Scientist: The surface this nanobody covers is mostly helical, with a strand along its edge, and belongs to an HPr domain-containing protein from Actinomycetes.

The target sequence is: MTHTYTHTVVVTDPVGLHARPIGQIVSLVKAEGVEVTLRRPGGPDVSAASALRLLAMKVKTGEEIAVVVEALDSETATRVALEIDSYINQG

The starting nanobody is: QLQLVESGGGLVQAGGSLRLSCTASGSTKLMGWFRQGPGKEREFVAVILSGGGSTYYVDSVKGRFTISRDNAKNTLYLQMNSLKSEDTAVYYCAAISKGESPGAFYWGKGTRVTVSS

The predicted pose of the binder on its target:
């Protein structure tokens, strides 16, 4: 059984969601081997394993997005979601 | 490595308040509190992220618990109000060291909180 944690992030970086935090996110997701998707309201789910697809989202400053992490245990799901938050805003 | 020292646990009646503290030995990108109740797995309670000060809480404690940090003292606090018997647990300070990626939680030894009815 897997655990899913959904974490809401408001993007405060004045450049929006850009290549540097995206690179950090992709590296983390691959190192942890967990399923992560980013979701904008009304938009499709985007895999956080693909830098290109994350860039194509063009998430802007002030937007609210969900970071959805599925992992084998809840501590890992929570930790990964919070680390992604930190990359997005304070990377 | 990063060391975390908690304090402030104790016995308190339901409806009461308690303030937990945690001092970190080094810089962190985030600090927070987890808890482990009798016969349960350790669960997330609250976190505060460095830099922006963003805070997040598990739903069951929203409006009752407040996480805060004194950056000058490198100390994390958890103000727990309106305590319920369900809040009885060992509370663990957790942190991720700044500059580590991927990070890992460093854990304190825990401080026991018992809420009597």

How do they meet?

Colleague: Every structure and binding outcome here is predicted rather than measured. Numbering is sequential along each chain, not by an antibody scheme. Binder Leu30 and Val47 rest on target Leu82, while binder Ile96 and Phe105 lie against target Arg79. Binder Lys29 and Arg42 form salt bridges with target Glu83 and Glu75, respectively. Each mutant is compared with its parent, the best design so far.

Scientist: Take asparagine in place of Gly103, whose backbone hydrogen-bonds to target Arg79 and Glu83. Is predicted binding stronger or weaker?

Colleague: Weaker, so the parent stays. The mutant has no reliably modelled pose, though a side chain may crowd this close backbone approach.

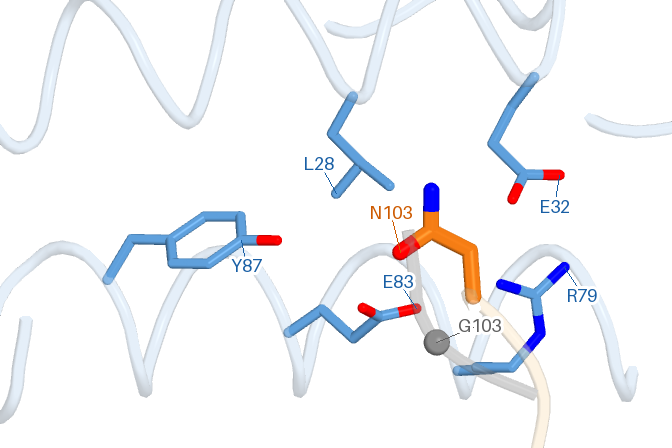
Asparagine in place of Gly103 near target Arg79 and Glu83, with the old residue gray, the new orange and the target's residues blue. Each close-up shows one of several predicted models, with close polar atoms joined by dashes; some don't hold up in repeat predictions, and the text doesn't count them.

Scientist: Gly52 has no steady contact with the target. Would you expect serine in its place to loosen the hold?

Colleague: No, the predicted hold tightens greatly, and this becomes the parent. Ser52 only grazes target Asn89, while binder Lys29 gains a hydrogen bond to target Tyr87. Serine may steady its loop, but its own contact hardly explains so large a gain.

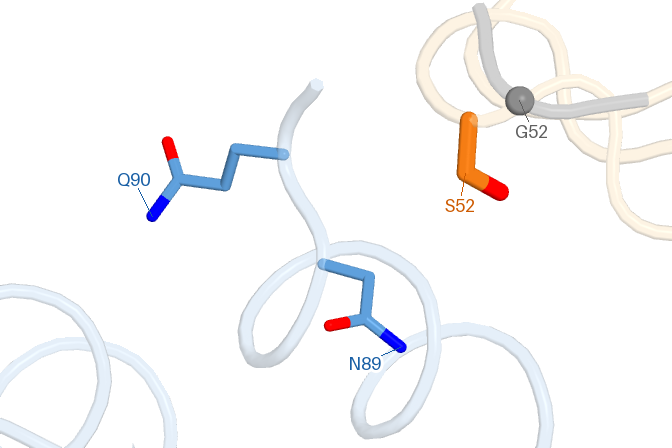
Serine in place of Gly52, with target Asn89 and Gln90.

Scientist: Consider arginine in place of Lys29, which salt-bridges target Glu83 and hydrogen-bonds to Tyr87. Does it raise, lower or preserve binding?

Colleague: It lowers predicted binding. Arg29 lies against target Ser86 and Tyr87 and hydrogen-bonds to Gln90, but the salt bridge goes. Binder Ile96 also leaves target Arg79, and binder Pro102 leaves target Ala31 and Glu32. In this parent, the losses seem to outweigh the gains.

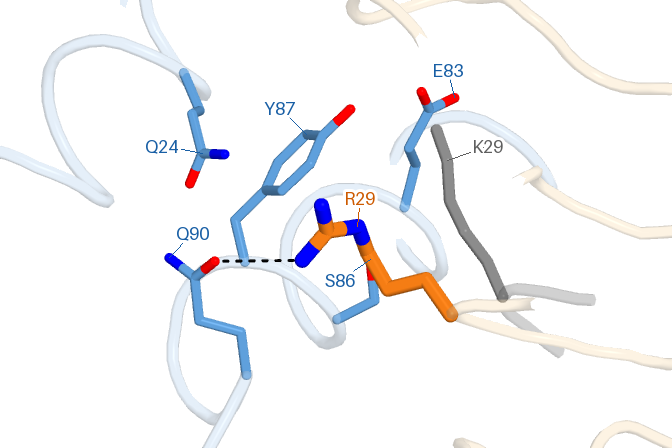
Arginine in place of Lys29, with target Glu83, Ser86, Tyr87 and Gln90.

Scientist: Val47 touches target Leu82, and Ile96 touches target Arg79 and Glu83. With glycine in place of Val47 and leucine in place of Ile96, is binding stronger or weaker?

Colleague: Far weaker in the prediction, with no dependable pose. Glycine probably strips hydrophobic cover from target Leu82, though the two substitutions aren't separated here.

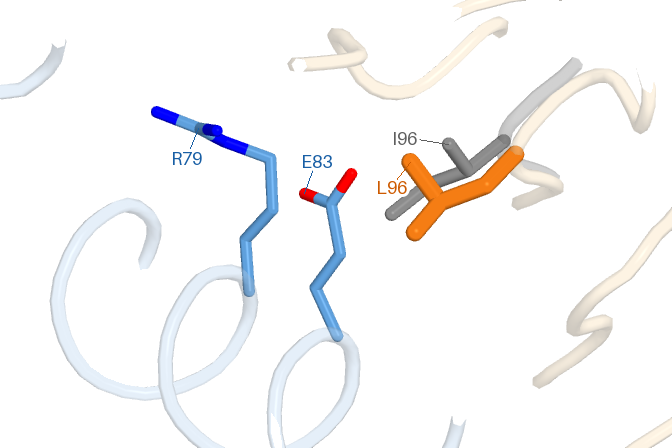
Leucine in place of Ile96, with target Arg79 and Glu83.

Scientist: Would histidine in place of Ser52, which just brushes target Asn89, loosen the hold?

Colleague: Yes, it is predicted to loosen. Yet His52 hydrogen-bonds to target Thr12 and rests against both Thr12 and Asn89, so the contacts don't explain the loss. Serine stays.

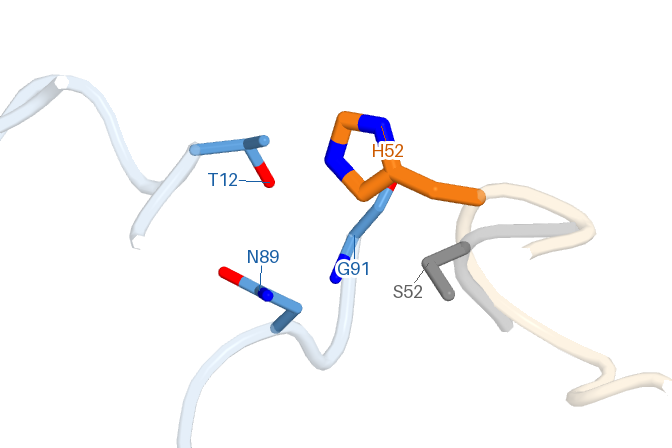
Histidine in place of Ser52, with target Thr12, Asn89 and Gly91.

Scientist: Consider isoleucine in place of Leu49, which lies on target Asp85 and Ser86, with aspartate in place of Ser97, which has no steady contact. Is binding raised, lowered or preserved?

Colleague: Predicted binding rises, and both carry forward. Ile49 keeps the same partners, Asp97 finds none, and binder Lys29 now leans on target Tyr87. Isoleucine's branching may fit better, or aspartate may shift its loop, but neither can be credited alone.

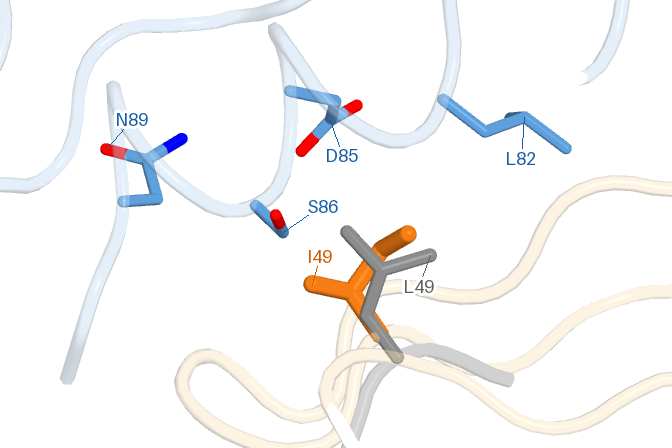
Isoleucine in place of Leu49, with target Asp85 and Ser86.

Scientist: Now glutamate in place of Gly51, which skims target Asn89, Gln90 and Gly91, and isoleucine in place of Phe105, which rests on target Arg79. Stronger or weaker?

Colleague: Much weaker, as computed, and the pose is uncertain. Isoleucine may be a poor replacement for a flat ring against arginine, or glutamate may be repelled by the target's terminal carboxylate.

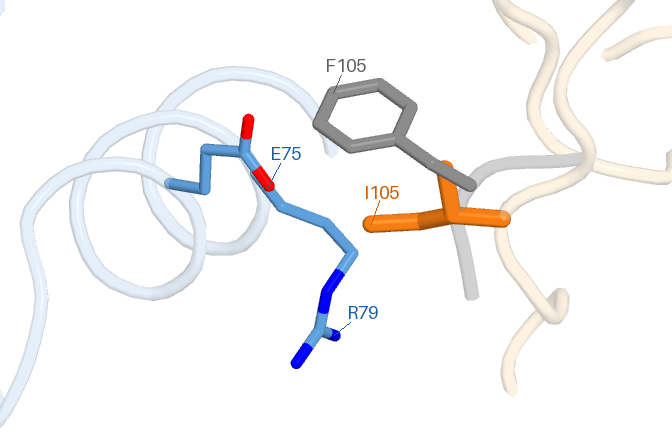
Isoleucine in place of Phe105, overlaid on the parent's pose, with target Glu75 and Arg79.

Scientist: Would you expect alanine in place of Gly103, with its backbone bonds to target Arg79 and Glu83, to loosen the hold?

Colleague: Yes, the modelled hold loosens. Only the Arg79 bond survives. Binder Ser101 also loses its hydrogen bond to target Tyr87, and binder Pro102 leaves target Glu32. Even a methyl group seems to disturb this loop.

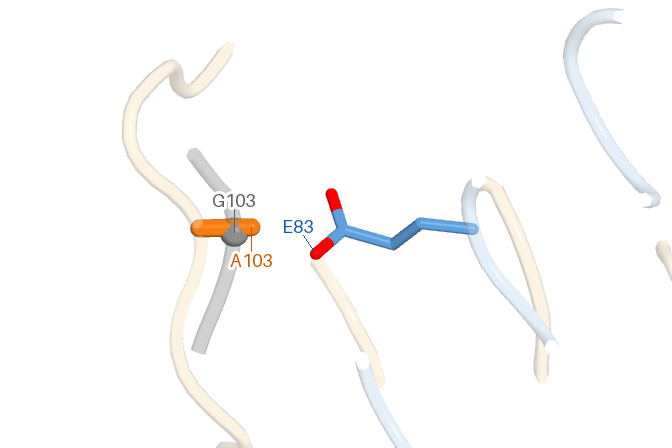
Alanine in place of Gly103, with target Glu83.

Scientist: Consider isoleucine in place of Thr55, which has no steady contact, and lysine in place of Ala104, which grazes target Arg79. Do they raise, lower or preserve binding?

Colleague: They roughly preserve predicted binding, and the parent stays. Ile55 finds no partner and Lys104 still only grazes target Arg79, so both probably lie at the margins.

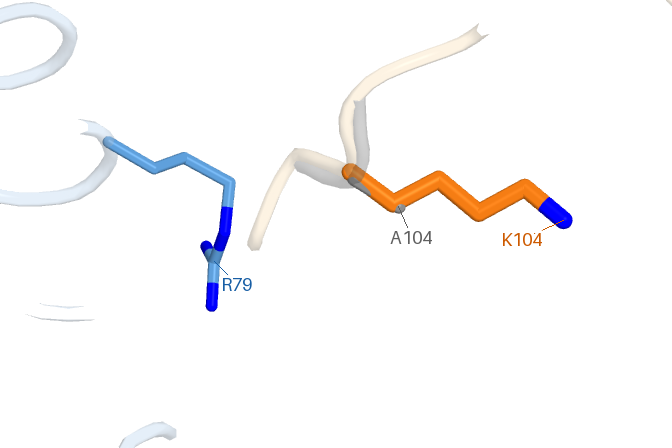
Lysine in place of Ala104, with target Arg79.

Scientist: Take glycine in place of Ser52, now brushing target Asn89 and Gly91, and arginine in place of Ser101, which hydrogen-bonds to target Tyr87. Stronger or weaker?

Colleague: Far weaker, by prediction. Gly52 keeps those faint contacts, but Arg101 loses the hydrogen bond and merely skims target Gln24 and Tyr87. Undoing the helpful serine at 52 probably contributes, so arginine's share is unclear.

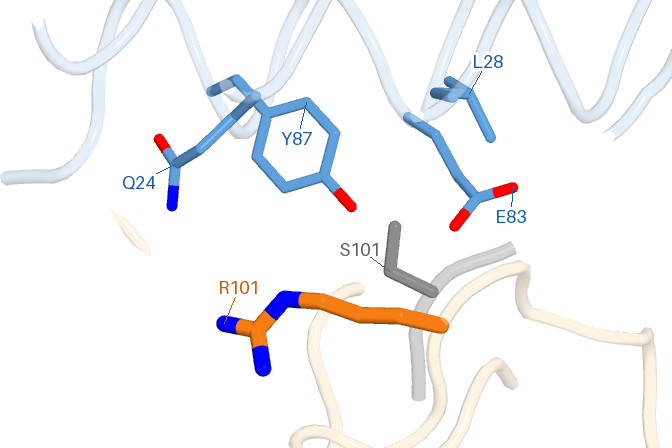
Arginine in place of Ser101, with target Gln24 and Tyr87.

Scientist: Lys29 engages target Glu83 and Tyr87, binder Ile96 touches target Arg79 and Glu83, and binder Gly99 has no steady contact. Would arginine in place of Lys29, leucine in place of Ile96 and serine in place of Gly99 loosen the hold?

Colleague: No, the predicted hold tightens, making this the parent. Arg29 lies on target Tyr87 and hydrogen-bonds to Gln90. Binder Leu96 touches target Glu83, and binder Ser99 stays free. Binder Phe34 now meets target Glu75 and Arg79, and binder Arg42 settles against Glu75. However, binder Pro102 leaves target Ala31 and Glu32, and binder Gly103 loses its bond to target Arg79. Arginine alone is unfavorable in an earlier parent, so its effect may depend on the surrounding residues.

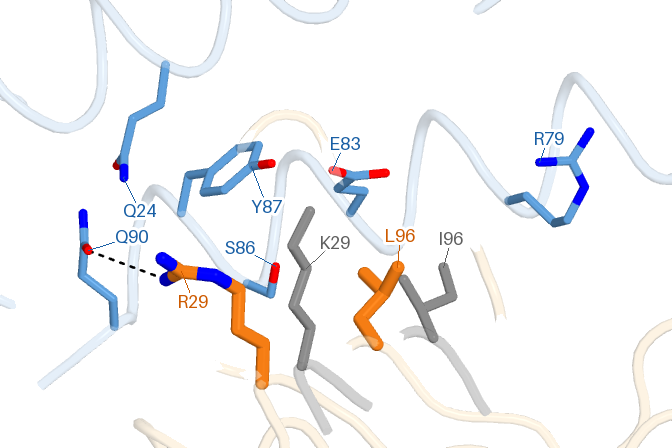
Arginine in place of Lys29 and leucine in place of Ile96, with target Arg79, Glu83, Tyr87 and Gln90.

Scientist: Consider phenylalanine in place of Gly103, whose backbone now bonds only to target Glu83. Does binding rise, fall or hold?

Colleague: Predicted binding falls sharply. Phe103 reaches target Ala31 but loses the backbone bond, and binder Ser101 leaves target Tyr87. Binder Leu30, Leu96 and Phe105 gain contacts, which apparently cannot make up for an unseated loop.

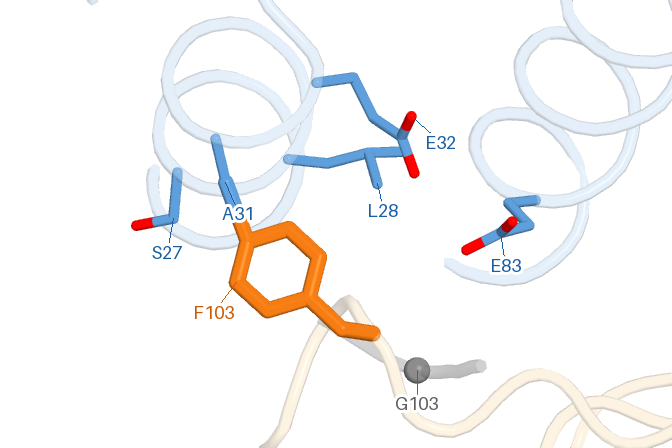
Phenylalanine in place of Gly103, with target Ala31 and Glu83.

Scientist: What about serine in place of Gly51, which skims target Asn89 through Gly91, with leucine in place of Gly103, bonded to target Glu83? Stronger or weaker?

Colleague: Weaker, as modelled. Ser51 meets target Gln90, while binder Leu103 touches target Glu32 and switches its backbone bond to Arg79. Despite gains elsewhere, binder Phe34 leaves target Glu75 and Arg79, and binder Arg42 loses its packing against Glu75. Bulk at 103 is the likelier cause, given the other mutants there.

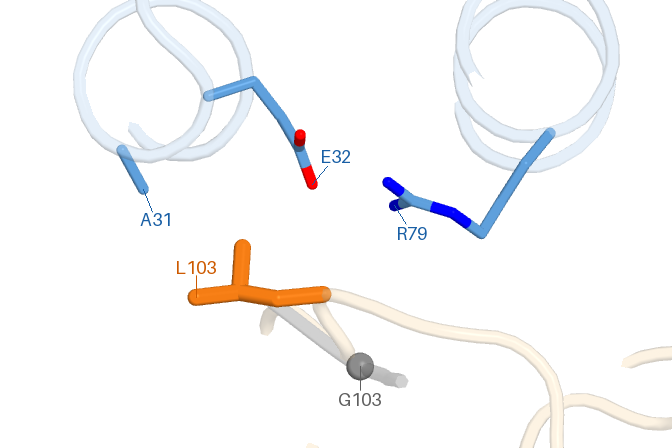
Leucine in place of Gly103, with the parent overlaid on the new pose, near target Glu32 and Arg79.

Scientist: Arg29 holds target Tyr87 and Gln90, and binder Pro102 rests on target Ser27 and Leu28. Would leucine in place of Arg29 and glycine in place of Pro102 loosen the hold?

Colleague: Yes, the predicted hold loosens greatly. Leu29 touches target Ser86 instead, and binder Gly102 trades proline's packing for a backbone bond to target Glu83. Binder Phe34 and Arg42 again lose packing. Leucine's side chain cannot hydrogen-bond, and glycine may make the loop too flexible; either could matter.

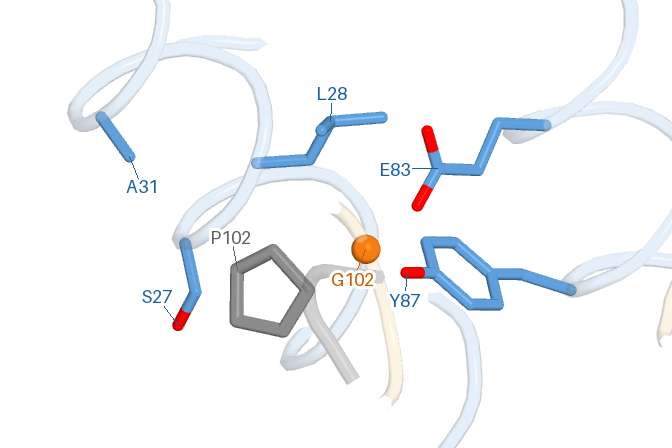
Glycine in place of Pro102, with target Ser27, Leu28 and Glu83.

Scientist: Consider isoleucine in place of Leu30, threonine in place of Leu96 and methionine in place of Phe105. The old residues touch target Leu82, Glu83 and Arg79, respectively. Is binding raised, lowered or preserved?

Colleague: Greatly lowered, in the prediction. The isoleucine touches target Leu82 and Glu83, while the threonine and methionine both meet Arg79. Binder Arg29 slips from target Tyr87 and Gln90 to Ser86, and binder Phe34 leaves target Arg79. Changed packing may displace these neighbors, though no single substitution is isolated.

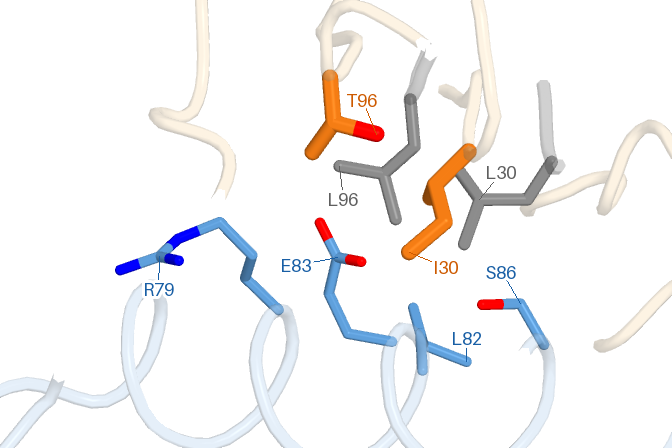
Isoleucine in place of Leu30 and threonine in place of Leu96, with target Arg79, Leu82 and Glu83.

Scientist: Take threonine in place of Gly103, bonded to target Glu83, and proline in place of Phe105, lying on target Arg79. Stronger or weaker?

Colleague: Far weaker is the prediction, without a trustworthy pose. Threonine may crowd the loop, while proline removes the aromatic ring and constrains the backbone.

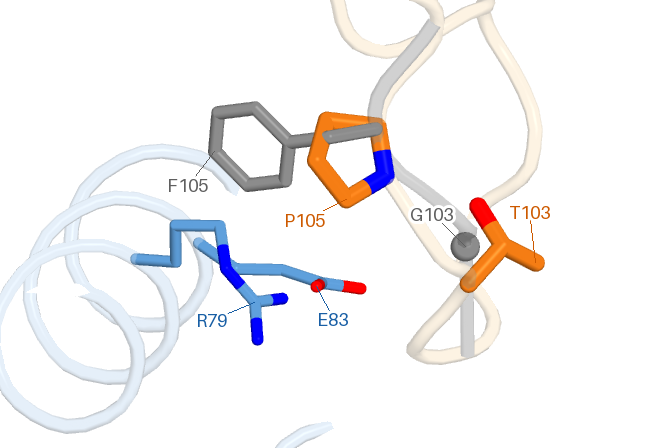
Threonine in place of Gly103 and proline in place of Phe105, overlaid on the parent's pose, with target Arg79 and Glu83.

Scientist: Would you expect valine in place of Leu30, which rests on target Leu82, to loosen the hold?

Colleague: Yes, the computed hold loosens greatly. Val30 still touches target Leu82, and binder Tyr56 and Gly103 gain hydrogen bonds to the target's Thr8 backbone and Arg79, respectively. But binder Arg29 loses target Gln90, and binder Phe34 loses target Glu75 and Arg79. Leucine's longer reach may set the spacing those contacts need.

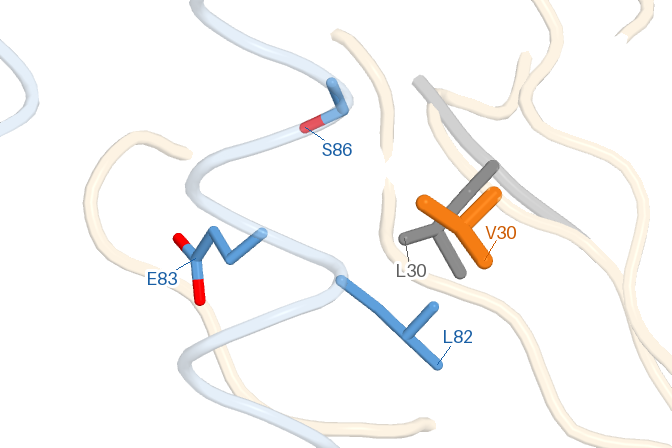
Valine in place of Leu30, with target Leu82, Glu83 and Ser86.

Scientist: Which design comes out best?

Colleague: The current parent, carrying Arg29, Ile49, Ser52, Leu96, Asp97 and Ser99. Its predicted binding is far better than the starting design's, and its interface is confidently modelled.

Its sequence is: QLQLVESGGGLVQAGGSLRLSCTASGSTRLMGWFRQGPGKEREFVAVIISGSGSTYYVDSVKGRFTISRDNAKNTLYLQMNSLKSEDTAVYYCAALDKSESPGAFYWGKGTRVTVSS

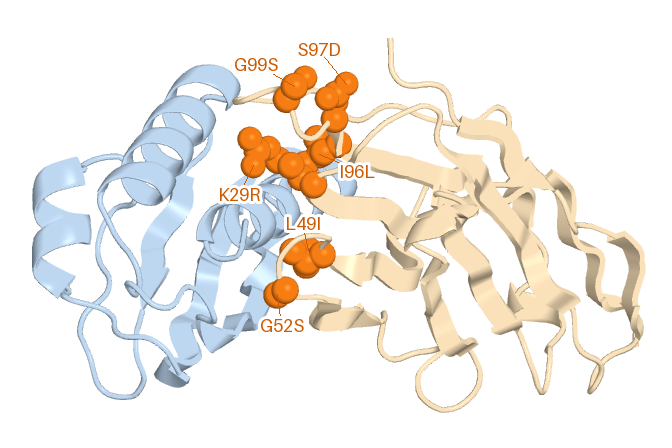
The whole final complex, with the target pale blue, the binder pale orange and side chains that differ from the start as orange spheres.

Scientist: So what does this target want from a binder?

Colleague: The predictions favor hydrophobic cover over target Leu82 from binder Leu30, Phe44 and Val47, with leucine preferred at 30. They keep aromatic rings, binder Phe34, Phe105 and Trp107, around target Glu75 and Arg79, beside the salt bridge from binder Arg42. Binder Ile49 and Tyr56 cover target Asp85. Binder positions 34, 42, 44, 56 and 107 are never varied, so their roles rest on contacts alone.

At the edge, the predictions favor a small polar serine at 52, whose backbone pairs with that of target Asn89 in the best design. Binder Ser101 meets target Tyr87, and binder Pro102 meets target Ser27 and Leu28. Arginine at 29 reaches target Tyr87 and Gln90, but is favored only alongside other substitutions.

Most consistently, they favor glycine at 103, with its backbone bonded to target Glu83. They argue against adding a side chain there, shortening Leu30 or putting histidine at 52, and, less certainly, against stripping Val47 or giving up the ring of Phe105.